# Side-chain swaps in a minibinder against the toxin RelE

The starting design is a 74-residue minibinder with a long acidic loop followed by two helices. It lies against RelE, an addiction module toxin from Chloroflexota.

Target sequence: MKIELQYRGQKFNIYAIINDDGRCPSIDFLEQVKQNDPASHKSLVNLYTRHADHGPIKNIRKSRLLRGNLLEFKSRQGDRILYFYLPAGKTILTNGFHKGVPAETEYRKAERMREQFLREGENV

Starting binder: GAEEEEDDDDDDLWDDDDLDEGNADDNDEDNAAWIRMMRSLIRNLAREYARSGSDSEEARRLIAYFRDFLREYQ

Predicted starting complex, target first:
Amino acid sequence: MKIELQYRGQKFNIYAIINDDGRCPSIDFLEQVKQNDPASHKSLVNLYTRHADHGPIKNIRKSRLLRGNLLEFKSRQGDRILYFYLPAGKTILTNGFHKGVPAETEYRKAERMREQFLREGENV
Amino acid sequence: GAEEEEDDDDDDLWDDDDLDEGNADDNDEDNAAWIRMMRSLIRNLAREYARSGSDSEEARRLIAYFRDFLREYQ
């Protein structure tokens, strides 16, 4: 499991997790949103780039802490990208989903990705 | 009859997708909630990166950054 730089900001750098099979769940989700709802895609990309350049998003309706070290960016249309923090100013996108799916399942996926990455970052 | 949650959508009106400039309504509760959330995040990061692994010098810098960011906001 590895991370790939998506955007270099003034305060944070945004990375996406890439699984060992080469899939990138967060970016794959963003590609699907771009095809289905371009405004929602633009909103999510604007949120993480503004976060990267300016720091935490000060609108709890657009970004909030879910639990532990797990947070979300949310578009008005109900699309969410989950993320967590690493040291050294890294913001790590894990996976995304549209409202209506079981959010708890997606939260657990994000937490498992984080735990695997922190466990030495080996490609497992 | 489906549930009519459009009123919730009105409460979550699109605020131009800006950081917090121009989103300020006259509602200090959103600001208070955001501050409480940031305090919780700081505690959670401190707990997570105090456990183990390599030296957490960069973790301390991250936590200090969030503390400074929160201090300037207040």

On the binder's first helix, Trp34 hydrogen-bonds to the backbone of target Ile57, Met37 and Leu41 cover target Leu65, and Leu45 rests on target Asn69 and Tyr85. Binder Glu48 pairs with target Arg114. The second helix lays Leu62 and several aromatic rings across target Phe12, Pro56 and Lys58.

All structures and outcomes here come from computer prediction, with no laboratory measurement behind them. Each round applies several swaps to the current lead, initially the starting design, and is judged against it.

## Round 1: D17N, L41I, L62Y

This variant ranks worse. Binder Ile41 keeps the leucine's partners, and Asn17 has no lasting contact. Tyr62 leaves target Phe12 for Tyr85, Leu86 and Pro87, hydrogen-bonding to the Leu86 backbone. The binder shifts and its Tyr49 loses hold of that same stretch, so the new ring may displace a useful neighbour.

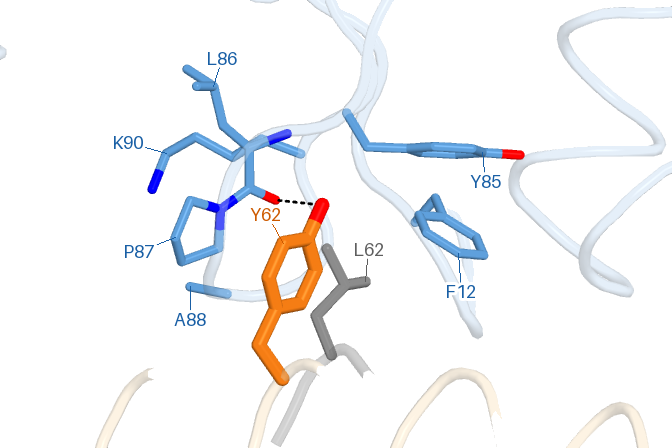
L62Y near target Phe12, Tyr85, Leu86 and Pro87, with the old side chain gray, the new one orange and the target blue. In every panel, a dashed line is a polar contact in that particular model; the description keeps to bonds found in a majority of the models.

## Round 2: W14L, D16L, L62W

Computed binding goes down. The two loop leucines make little or no contact. Binder Trp62 moves from target Phe12 to the Tyr85–Pro87 stretch, as tyrosine did, and binder Tyr49 again loses its hydrogen bond to the target backbone. The repetition suggests that a large ring here rearranges the interface at a cost.

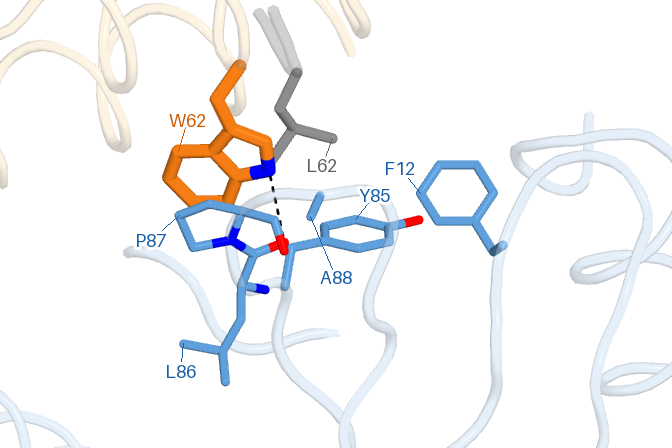
L62W with target Phe12 and Tyr85 through Ala88.

## Round 3: M37L, L45K, L62F

Predicted binding is far weaker, and the model finds no reliable placement for the binder. All three original side chains lay against the target, Met37 on its Ile60, Arg64 and Leu65. A lysine charge beside target Tyr85 could be costly, but the swaps cannot be separated.

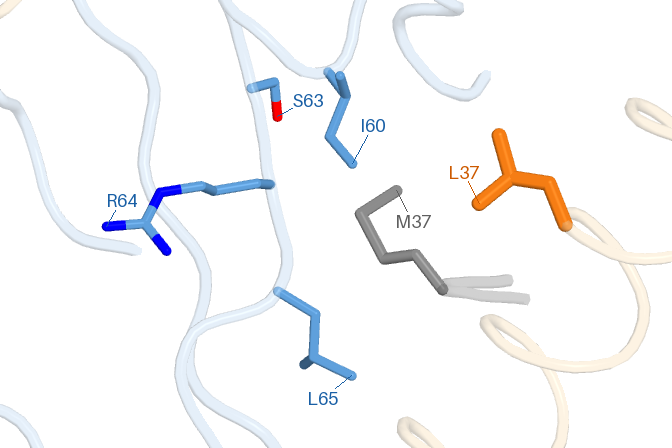
M37L, overlaid on the earlier design's pose, with target Ile60, Ser63, Arg64 and Leu65.

## Round 4: L13Y, L62I, F66V

The design comes out far behind in the prediction. Binder Ile62 still reaches target Phe12, and Tyr13 only grazes the target. Binder Phe66 had spanned target Phe12, Pro56 and Tyr85, while valine holds none of them. Valine may be too short, and both new β-branched residues suit a helix less well.

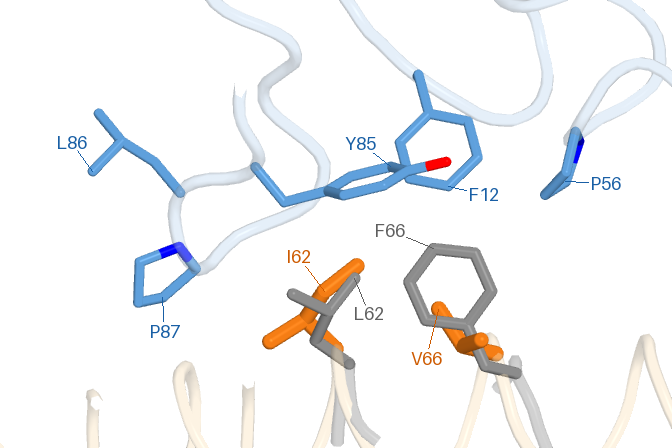
L62I and F66V among target Phe12, Pro56, Tyr85, Leu86 and Pro87.

## Round 5: W14F, N23H, L45G

The variant ranks far worse, with no trustworthy bound arrangement. Binder positions 14 and 23 had no stable contacts to lose, so suspicion falls on Gly45. It removes the side chain that covered target Asn69 and Tyr85, and glycine tends to loosen helices.

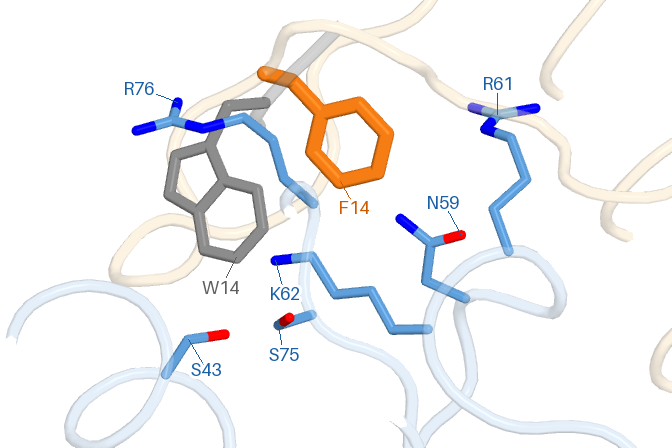
W14F with target Asn59, Arg61, Lys62 and Arg76.

## Round 6: M37T, E48M, Y49H

Computed binding drops sharply. Binder Thr37 retains only target Leu65. Met48 still touches target Asn69 but lacks glutamate's hydrogen bond to it and the salt bridge to Arg114. Binder His49 gives up the tyrosine's hold on target Pro87 and the Tyr85 backbone. Any of these losses could contribute.

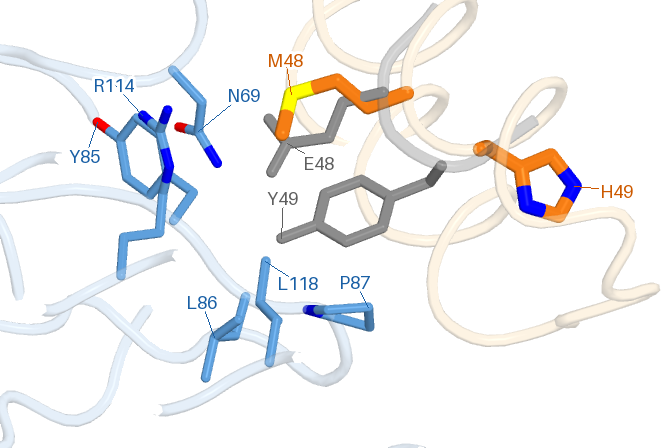
E48M and Y49H near target Asn69, Tyr85, Pro87 and Arg114.

## Round 7: L41Q, E58F, Y65Q

Predicted binding is weaker. Binder Gln41 gains a hydrogen bond to target Asn69 but lets go of Leu65 and Leu71. Binder Phe58 keeps the glutamate's partners, and Gln65 bonds to the backbone of target Lys11. The new polar contacts probably fail to repay the lost hydrophobic packing.

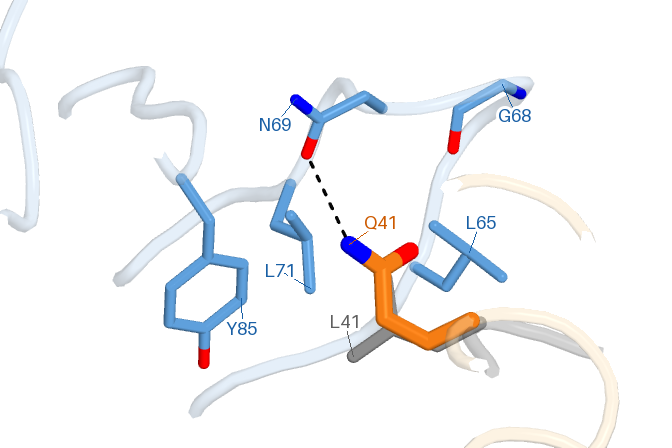
L41Q with target Leu65, Asn69, Leu71 and Tyr85.

## Round 8: N44L, L45A, E58D

This combination falls far behind in the prediction. Binder Leu44 touches target Gly68 and Asn69 but cannot repeat asparagine's hydrogen bond to the Gly68 backbone. Binder Ala45 no longer reaches the target, while Asp58 stays on target Pro87 and Ala88. The first two swaps are thus the likelier causes.

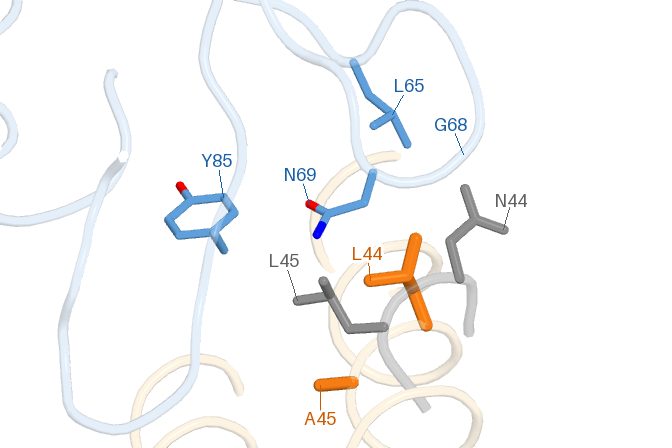
N44L and L45A beside target Leu65, Gly68, Asn69 and Tyr85.

## Round 9: M38I, F69Y, Y73R

The ranking is essentially unchanged. Binder Ile38 loses target Pro56, while Tyr69 adds a hydrogen bond to that proline's backbone. Binder Arg73 still lies on target Lys58 but brings a like charge. Gains and losses may cancel, and the starting design remains the current lead.

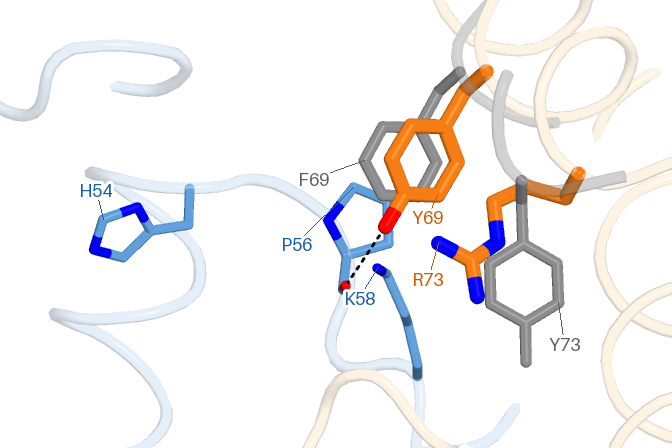
F69Y and Y73R with target His54, Pro56 and Lys58.

## Round 10: E3D, W14Y, A33R

Computed binding goes up, and this variant becomes the current lead. Binder Tyr14 settles against target Arg61, where tryptophan had no lasting contact. Binder Arg33 lies on target Ile60, which alanine only brushed, presumably using its long hydrocarbon stem. Asp3 makes no stable contact, so either of the other swaps could explain the gain.

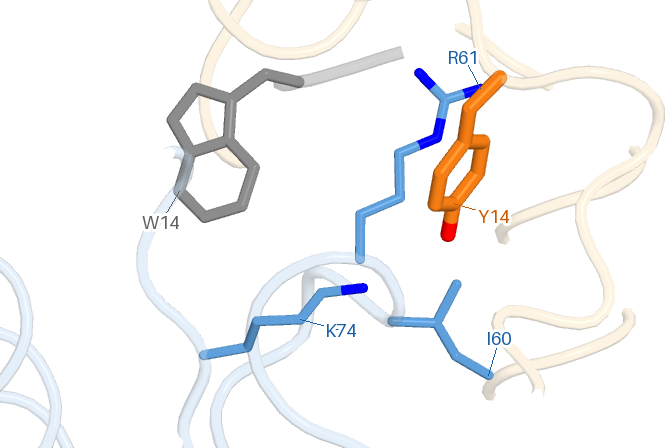
W14Y, with the old binder overlaid on the new pose, near target Ile60, Arg61 and Lys74.

## Round 11: D7Y, R33Y, L41V

The result ranks far worse. Binder Tyr7 finds no partner, and Tyr33 keeps target Ile60. The shorter Val41 loses target Leu71, and as the binder shifts, its Leu45 and Tyr49 also shed contacts. Position 41 plausibly needs leucine's reach and shape.

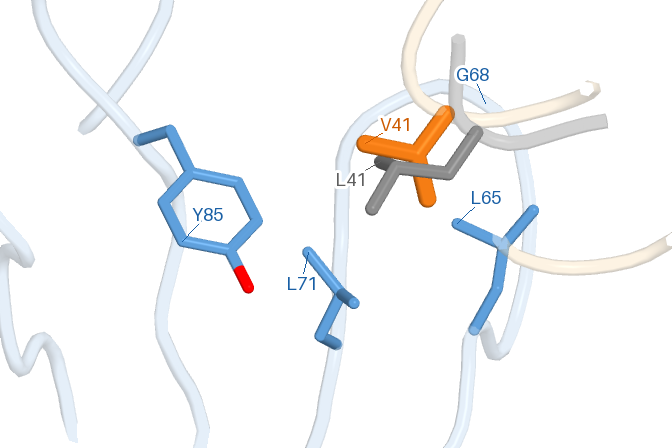
L41V with target Leu65, Gly68, Leu71 and Tyr85.

## Round 12: E4D, N23G, R33A

Predicted binding weakens. Binder positions 4 and 23 have no stable target contact before or after, whereas restoring Ala33 gives up most of the packing on target Ile60. That supports a role for Arg33 in round 10, although the loop swaps could act indirectly.

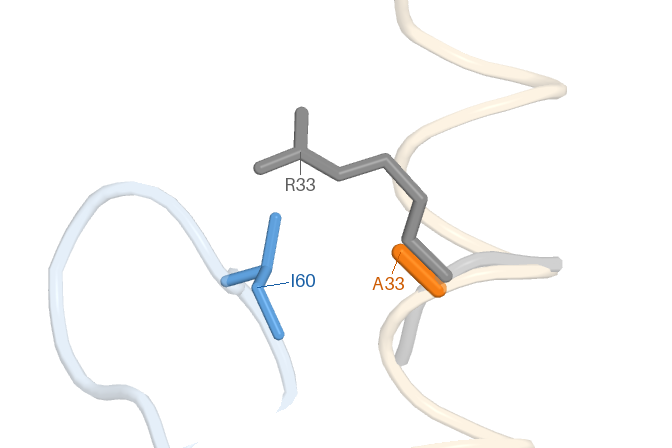
R33A beside target Ile60.

## Round 13: N23K, F66L, Y73M

The variant comes out ahead in the prediction and takes over as the current lead. Binder Met73 keeps the packing on target Lys58 and adds a backbone hydrogen bond to it, while Lys23 has no partner. Binder Leu66 only skims target Pro56, but Leu62 now reaches target Tyr85 and Phe69 reaches target Gly55. Such repacking may compensate for the missing ring, so losing Phe66 seems insufficient to explain round 4.

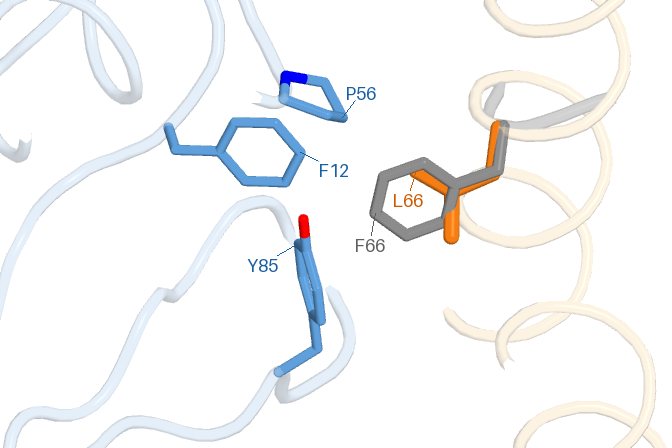
F66L with target Phe12, Pro56 and Tyr85.

## Round 14: Y14L, L19E, M38Y

Computed binding falls. Binder Leu14 is as marginal as the tyrosine had become, and Tyr38 keeps target Pro56. The clearest loss is at binder position 19, where leucine lay on target Leu47 and glutamate merely grazes Asn59. That lost hydrophobic contact is one possible cause.

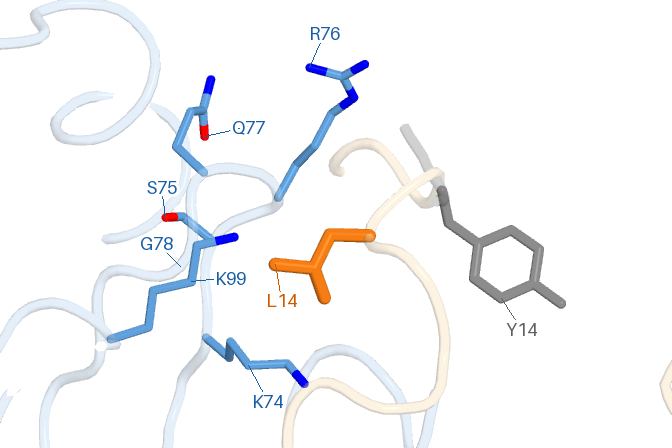
Y14L, with the old binder overlaid on the new pose, near target Lys74 through Gly78 and Lys99.

## Round 15: E21I, S40R, S52R

Predicted binding is stronger, and these swaps join the current lead. Binder Arg52 spans a gap that serine left open, forming salt bridges with target Glu115 and Glu122 and lying on Leu118. Binder Arg40 rests on target Leu65. Together they appear to outweigh the salt bridge to target Arg50 that is lost with binder Glu21.

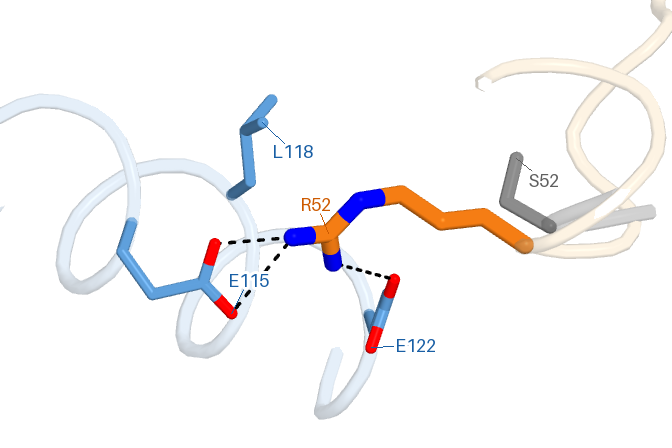
S52R with target Glu115, Leu118 and Glu122.

## Round 16: D16S, A24V, E58D

The prediction shows no real change, so the current lead stands. Binder Ser16 drops a salt bridge to target Lys62, Val24 has no stable contact, and Asp58 touches target Pro87 as well as Ala88. The loop's salt bridge may be worth little, or the added packing may offset it.

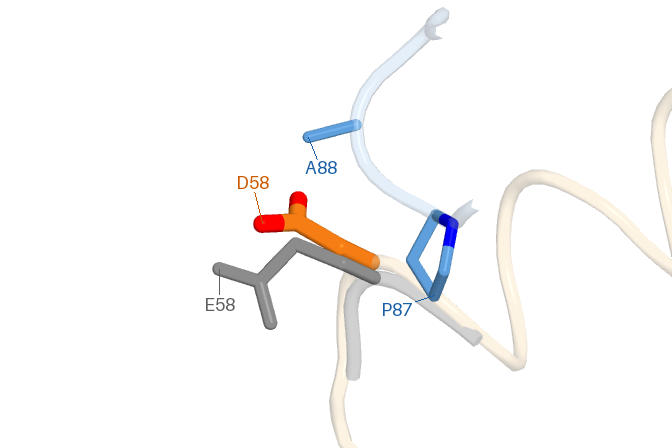
E58D beside target Pro87 and Ala88.

## What the predictions favor against RelE

The best design carries the swaps of rounds 10, 13 and 15. It ranks far better than the start, with a confidently predicted interface.

Final binder: GADEEEDDDDDDLYDDDDLDIGKADDNDEDNARWIRMMRRLIRNLAREYARRGSDSEEARRLIAYLRDFLREMQ

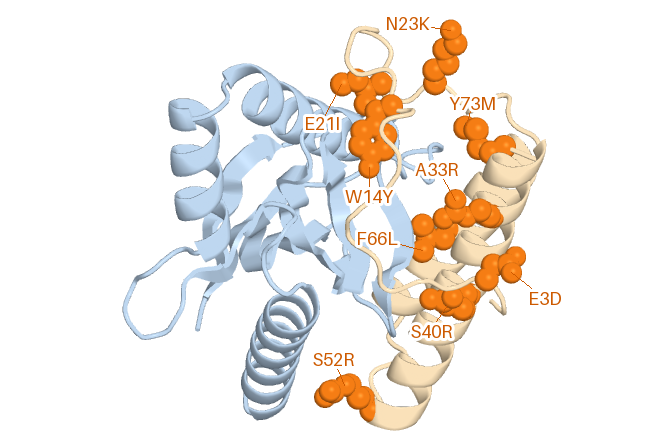
The final complex, with the target pale blue, the binder pale orange and side chains that differ from the start as orange spheres.

Because swaps came in groups, preferences at single positions are inferences. The predictions favor a hydrophobic centre on the binder's first helix: Met37 and Leu41 over target Leu65, Leu41 also reaching Leu71 and Tyr85, and Leu45 against target Asn69. Around it, binder Trp34 and Asn44 supply hydrogen bonds to the target backbone, Glu48 pairs with target Arg114, and Tyr49 covers target Pro87.

Long side chains appear to extend this face, with binder Arg33 and Arg40 over target Ile60 and Leu65, and Arg52 between target Glu115 and Glu122. On the second helix, the favored design keeps Leu62 and Tyr65 on target Phe12, Phe69 on target Pro56 and Met73 on target Lys58, with leucine tolerated at 66.

The patterns to avoid, all found in lower-ranking variants, are β-branched or polar residues at binder position 41, tiny or charged ones at 45, aromatic rings at 62, and swaps that strip the hydrogen bonds from 44 and 48.